Q: What are the target and the starting binder?

A: The target is a six-bladed beta-propeller from a Nitrososphaerota archaeon, possibly one domain of a larger protein: MDTFTSQTGGGSEVLKFNNNGTFMEKWGAYGSGAKQFVRPHGIAFDSKDYMYITDMGNSRVQKFDKNGTFILTWGSYGTGKDLFSGSIPGIAVDSKGFVYVIDRLESRIQKFDGIGTLKAMWGSKGSSLGELNKPEDIAINNKTGEVFITDTQNSRVQVFHIE

The binder is a nanobody, numbered sequentially along its chain, and starts as: QVQLQESGGGLVQAGSSLRLACAATGSVSDISSMGWYRQAPGKQRGMVAIINRQGSTLYADSVKGRFTISRDNAKNTVYLQMNSLKPEDTATYYCHADILISRGGSVSVSDYWGQGTQVTVSS

Q: Where do they meet?

A: The site spans the target's strand residues Leu72 to Trp74 and Lys119 to Trp122, and its loop residues Gly75, Lys81, Asp82 and Ile115 to Leu118. The nanobody initially engages it through CDR2 and CDR3. Every structure here, like every gain, loss or lack of change, is a computed estimate rather than a measurement.

Q: The binder's Arg53, in CDR2, forms a salt bridge with target Asp82. What happens with tyrosine in its place?

A: Predicted binding is reduced. Tyr53 finds no lasting contact, and a neutral ring probably cannot make up for the lost charge pair. The starting sequence remains the working design.

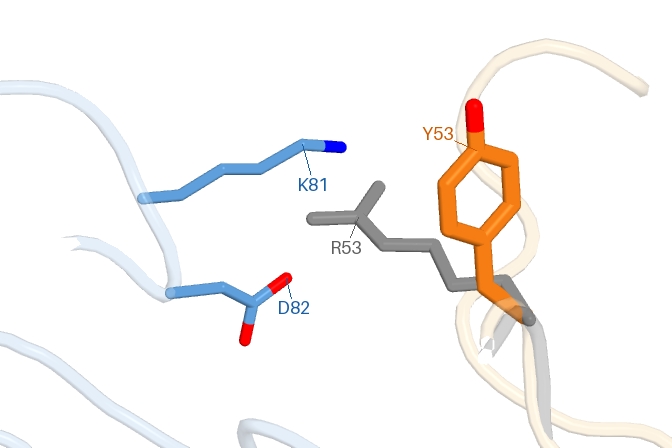
Tyrosine in place of Arg53 near target Lys81 and Asp82, with the old side chain gray, the new one orange and target residues blue. In every panel, a dashed line is a polar contact in that particular model; the discussion ignores those that don't recur across predictions.

Q: What about tyrosine in place of both Asn52 in CDR2 and Val107 in CDR3? Asn52 hydrogen-bonds to target Thr117 and the Ile115 backbone. Val107 rests against target Lys81 and Met121, pairing backbones with the latter.

A: Predicted binding is greatly reduced, and the variant cannot be placed reliably on the target. The large rings may crowd these spots, but either replacement could be responsible.

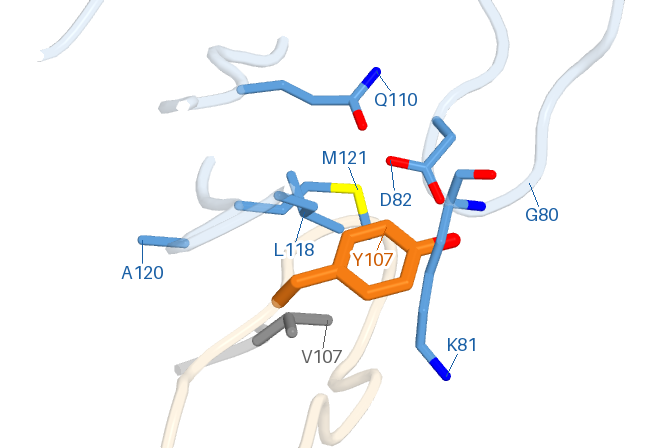
Tyrosine in place of Val107, laid onto the earlier pose near target Lys81, Leu118 and Met121.

Q: And alanine in place of Asn52, which both hydrogen-bonds to and lies against the target's Ile115 to Thr117 loop?

A: This variant has reduced predicted binding. Ala52 only grazes the loop. Binder Ser32 gains a hydrogen bond to the target's Leu118 backbone and binder Ser33 settles against Thr117, but these apparently do not compensate for the amide's hydrogen bonds.

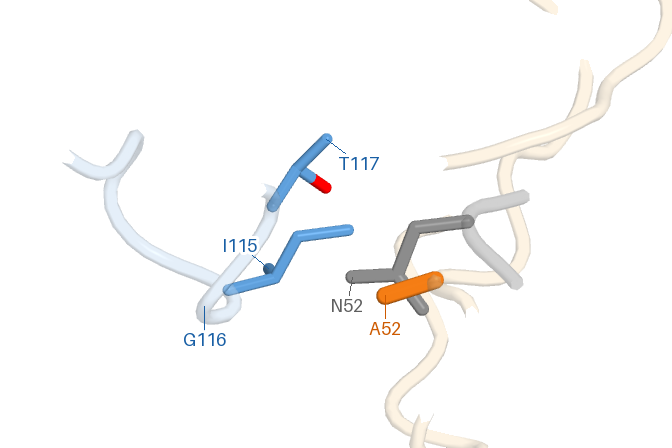
Alanine in place of Asn52 beside target Ile115, Gly116 and Thr117.

Q: In CDR3, Ser106 brushes target Met121 and Trp122, and Ser108 brushes target Lys119 and Ala120. What about threonine in place of Ser106 and glycine in place of Ser108?

A: Predicted binding is essentially unchanged, and the pair is not kept. Both contacts stay marginal, suggesting that these side chains contribute little.

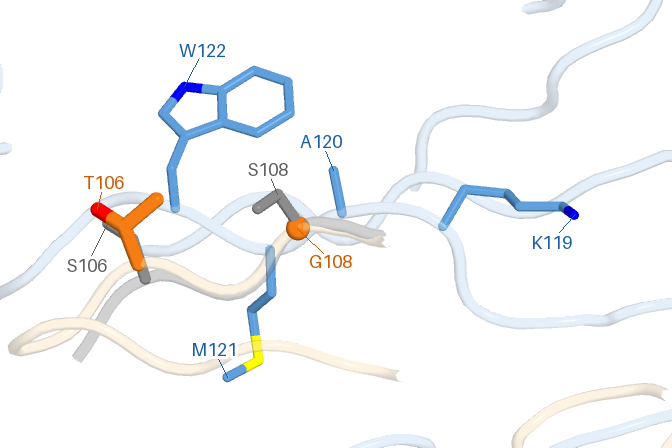
Threonine in place of Ser106 and glycine in place of Ser108 along target Lys119 to Trp122.

Q: Leu100, in CDR3, sits against target Leu118. How does glycine fare there?

A: Predicted binding is sharply reduced. Gly100 holds no stable contact, though others appear, including a salt bridge from binder Asp30 to target Lys81. Losing the hydrophobic contact between the leucines is the likely cost, and glycine may also loosen the loop.

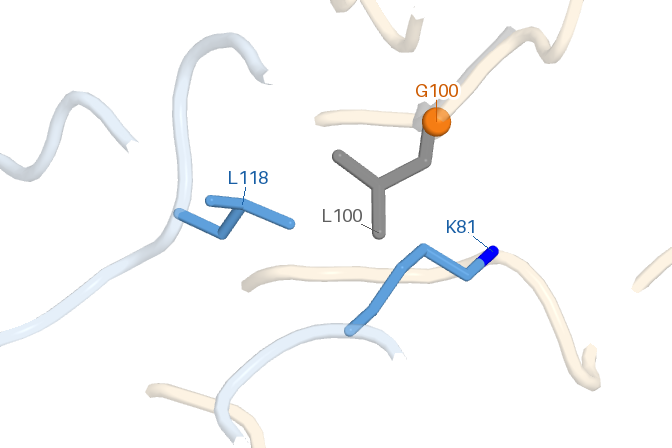
Glycine in place of Leu100 near target Lys81 and Leu118.

Q: What does aspartate do in place of Asn52, the hydrogen-bonding partner of target Ile115 and Thr117?

A: It leaves predicted binding greatly reduced, with no dependable bound structure. Aspartate has nearly the same shape, but it is charged and its side chain cannot donate a hydrogen bond. Either difference could matter against this uncharged stretch of the target.

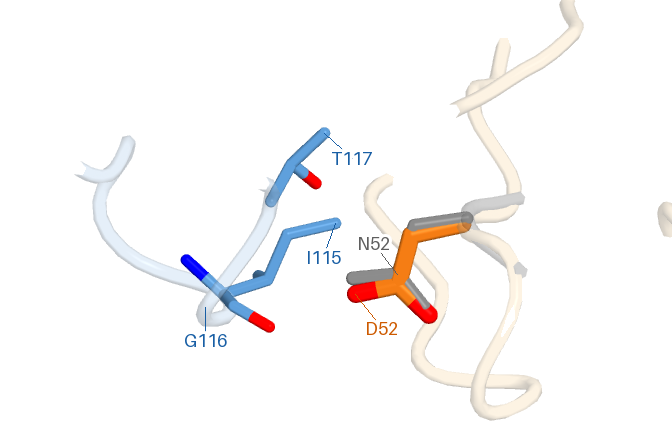
Aspartate in place of Asn52, laid onto the earlier pose beside target Ile115 to Thr117.

Q: Suppose threonine goes in place of Asn52, at that same loop, and serine in place of Arg53, the partner of target Asp82?

A: Predicted binding is again much reduced, and the binder's position is uncertain. Serine cannot form the salt bridge and threonine may not reproduce the hydrogen bonds, but this variant does not separate those effects.

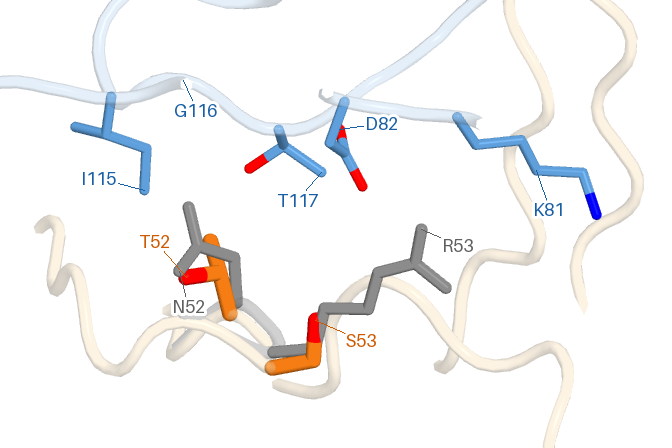
Threonine in place of Asn52 and serine in place of Arg53, laid onto the earlier pose near target Asp82, Ile115 and Thr117.

Q: What about threonine alone in place of Asn52, facing target Ile115 and Thr117?

A: Predicted binding is greatly reduced by this replacement alone. Thr52 lies against both residues without hydrogen-bonding to them, and new polar contacts from binder Asp30, Ser32 and Gln54 do not rescue it. The amide's geometry seems to matter, although the contacts do not explain why threonine fares worse than alanine.

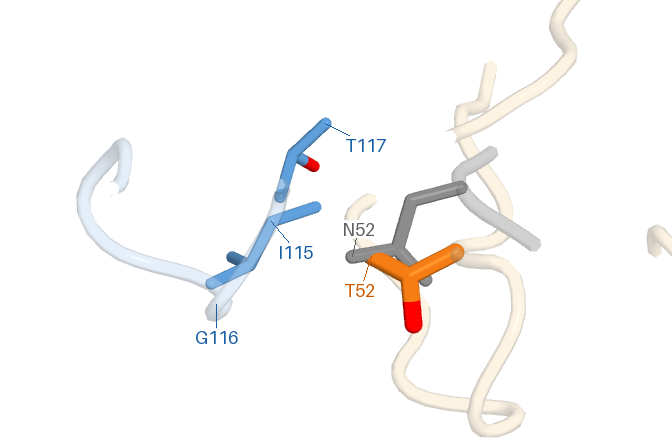
Threonine in place of Asn52 beside target Ile115 to Thr117.

Q: Ser33, in CDR1, skims target Thr117, while Leu100 meets target Leu118. What comes of isoleucine in place of Ser33 and phenylalanine in place of Leu100?

A: Predicted binding is heavily reduced, and no trustworthy arrangement emerges. The added bulk may not fit, though neither replacement can be singled out.

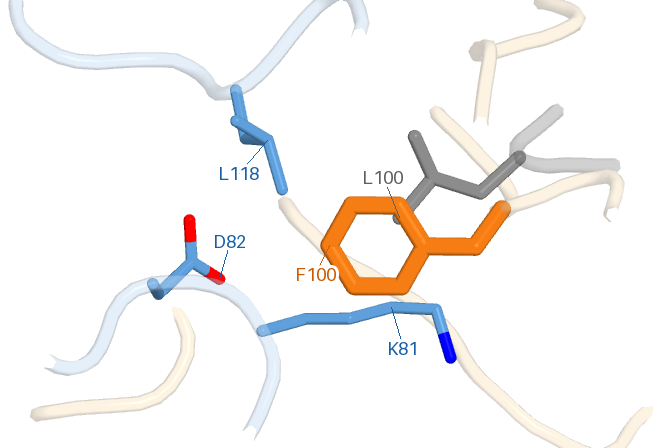
Phenylalanine in place of Leu100 near target Lys81, Asp82 and Leu118.

Q: Asp30, in CDR1, has no stable contact in the working design, and Asp98, in CDR3, forms a salt bridge with target Lys119. What about glutamate in place of each?

A: Predicted binding is improved, and this variant becomes the working design. Glu30 forms a salt bridge with target Lys81, while Glu98 keeps the bridge to Lys119 and also lies against that residue. Binder Ser32 gains a hydrogen bond to the target's Leu118 backbone. Glutamate's extra methylene plausibly brings the same charge within easier reach of the lysines, but the credit belongs to the pair.

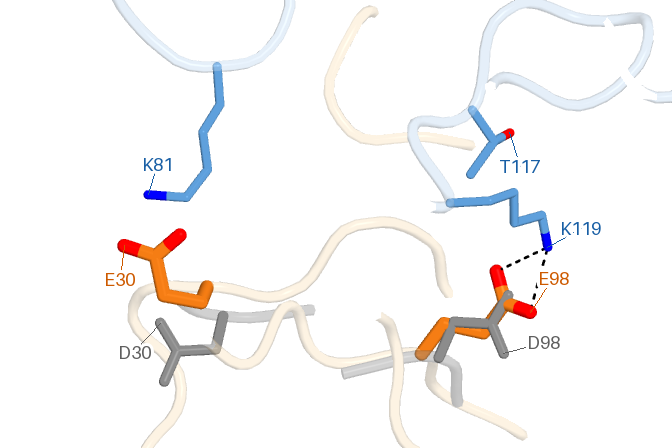
Glutamate in place of Asp30 and Asp98 near target Lys81, Thr117 and Lys119.

Q: How does leucine do in place of Val107, which touches target Lys81 and Met121?

A: Predicted binding is about the same, so valine stays. Leu107 preserves those contacts and the backbone hydrogen bond to Met121. Binder Leu100 now touches target Lys81, and binder Ser106 touches Trp122, without evident benefit. There seems to be room for a slightly larger aliphatic group.

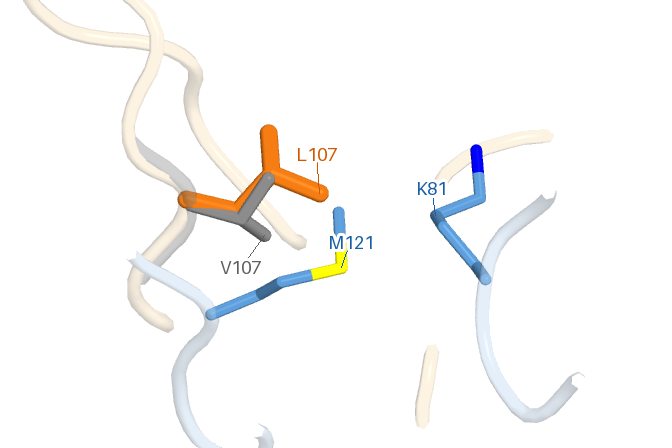
Leucine in place of Val107 beside target Lys81 and Met121.

Q: Ile50, in CDR2, grazes target Ile115, and Glu98 pairs with target Lys119. What happens with arginine in place of Ile50 and lysine in place of Glu98?

A: Predicted binding is greatly reduced, with no reliable placement of the binder. Lys98 would face a like charge, which is a plausible cause, but the long, charged Arg50 may also interfere.

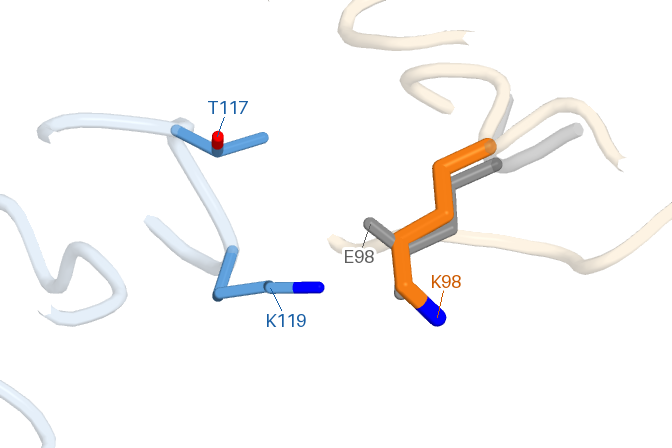
Lysine in place of Glu98 near target Thr117 and Lys119.

Q: What about serine in place of Asn52, with its hydrogen bonds to target Ile115 and Thr117, plus tryptophan in place of Ser56, a CDR2 residue in faint contact with Ile115?

A: The combination has much reduced predicted binding. Trp56 reaches target Leu72 and hydrogen-bonds to the Thr73 backbone, but Ser52 merely rests against Ile115, and binder Ser32 loses its hydrogen bond. Losing Asn52 could account for this, so tryptophan's own effect remains unknown.

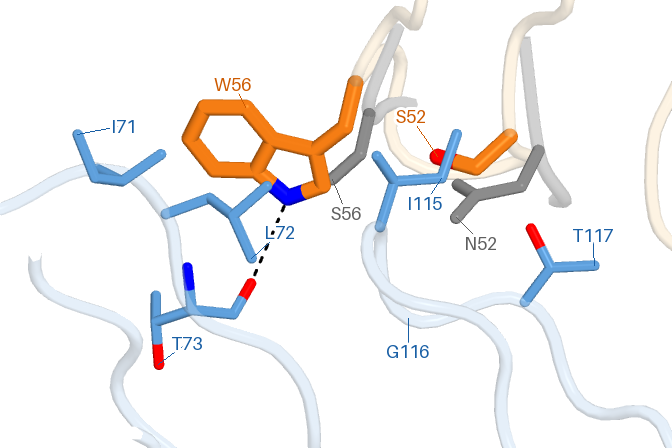
Serine in place of Asn52 and tryptophan in place of Ser56 near target Leu72, Thr73, Ile115 and Thr117.

Q: And phenylalanine in place of Val107, against target Lys81 and Met121?

A: Here predicted binding is reduced. Phe107 retains both contacts and the backbone hydrogen bond, so the contacts do not explain the loss. Since leucine is tolerated, the ring may be too large or rigid.

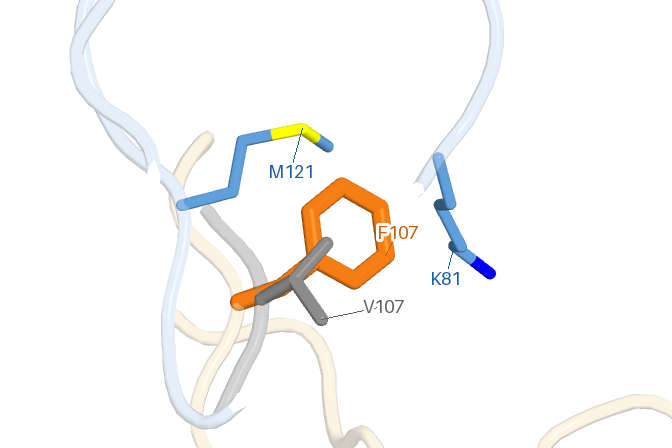
Phenylalanine in place of Val107 beside target Lys81 and Met121.

Q: Arg53 pairs with target Asp82, and Ser102, in CDR3, brushes target Lys81. What follows from glycine in place of Arg53 and asparagine in place of Ser102?

A: Predicted binding is reduced. Neither new residue holds a contact, binder Ser32 loses its hydrogen bond, and binder Val107 parts from Lys81. The missing salt bridge is a likely contributor, as with tyrosine at 53, though Asn102 may share the blame.

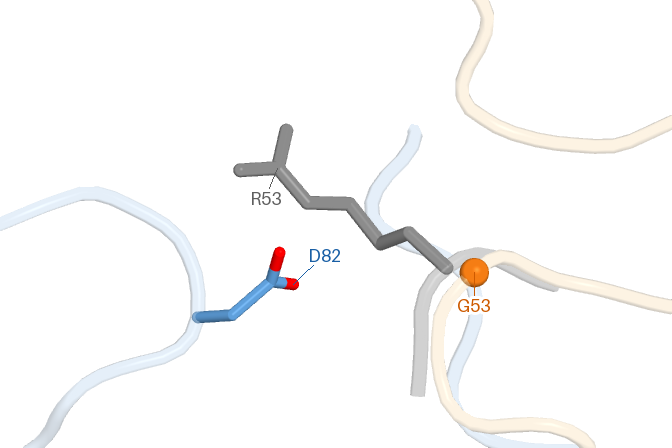
Glycine in place of Arg53 near target Asp82.

Q: What does glycine do in place of Ser106, which skims target Met121 and Trp122?

A: It leaves predicted binding effectively unchanged and is not carried forward. Gly106 stays at the fringe of the same residues, so the serine hydroxyl appears dispensable.

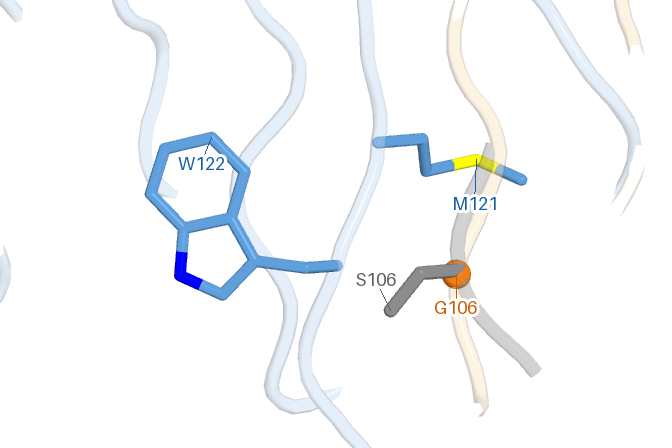
Glycine in place of Ser106 near target Met121 and Trp122.

Q: And asparagine in place of Ser56, which only lightly touches target Ile115?

A: Predicted binding is improved, making this the working design. Asn56 nestles against target Leu72 and Ile115 and hydrogen-bonds to the backbones of Thr73 and Ile115. Binder Leu100 also gains contact with target Lys81. The amide reaches farther than a hydroxyl and can both donate and accept hydrogen bonds, which probably lets it link the strand and the loop.

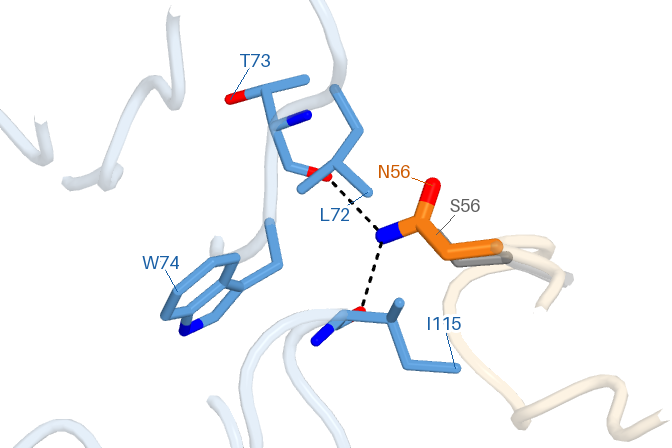
Asparagine in place of Ser56 among target Leu72, Thr73, Trp74 and Ile115.

Q: Leu100 now lies against target Lys81 and Leu118. What about lysine in its place?

A: Predicted binding is greatly reduced. Lys100 forms a salt bridge with target Asp82, but the leucine's contacts vanish, binder Arg53 loses its own bridge to Asp82, and binder Ser32 and Gln54 lose hydrogen bonds to the target's backbone. The lysine seems to compete for an existing partner while giving up hydrophobic contact.

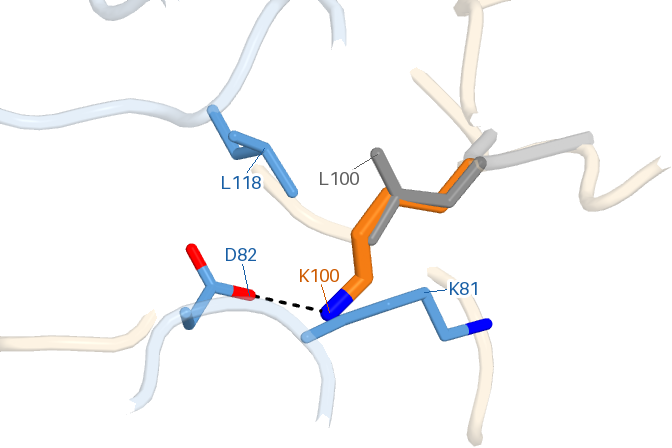
Lysine in place of Leu100 near target Lys81, Asp82 and Leu118.

Q: Which design is best overall?

A: The one with glutamate in place of Asp30 and Asp98 and asparagine in place of Ser56. Its predicted binding is greatly improved over the start, and its interface is modelled with confidence. Its sequence is: QVQLQESGGGLVQAGSSLRLACAATGSVSEISSMGWYRQAPGKQRGMVAIINRQGNTLYADSVKGRFTISRDNAKNTVYLQMNSLKPEDTATYYCHAEILISRGGSVSVSDYWGQGTQVTVSS

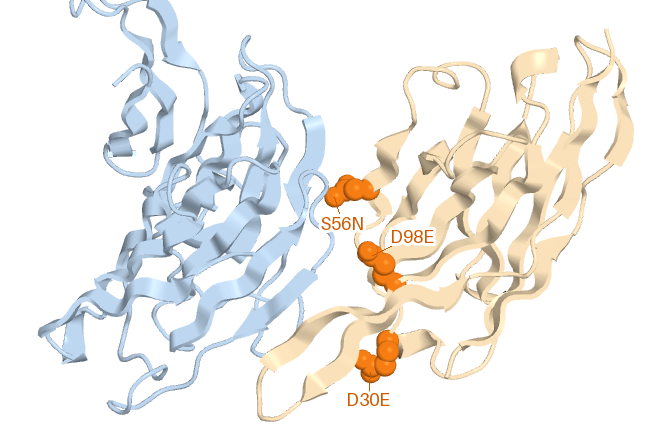
The whole final complex, with the target pale blue, the binder pale orange and side chains that differ from the start as orange spheres.

Q: What does this target want from a binder?

A: The predictions favor asparagine at binder positions 52 and 56, hydrogen-bonding to the target's Thr73, Ile115 and Thr117. They favor complementary charges: Arg53 for target Asp82, and glutamates at 30 and 98, supported as a pair, for target Lys81 and Lys119. Hydrophobic contact is best supplied by moderate aliphatic side chains, with leucine at 100 against target Leu118 and valine or leucine at 107 against target Met121. Binder Gln54, Leu58 and Val109 also make contact but are untested, while 106 and 108 tolerate the small replacements tried.

The predictions argue against replacing Asn52, even with the similarly shaped aspartate, removing the charge at 53, or putting glycine, lysine or possibly a ring at 100. They also disfavor an aromatic residue at 107 and, less certainly, a positive charge at 98. A new contact appears to offer little when it displaces ones the interface already relies on.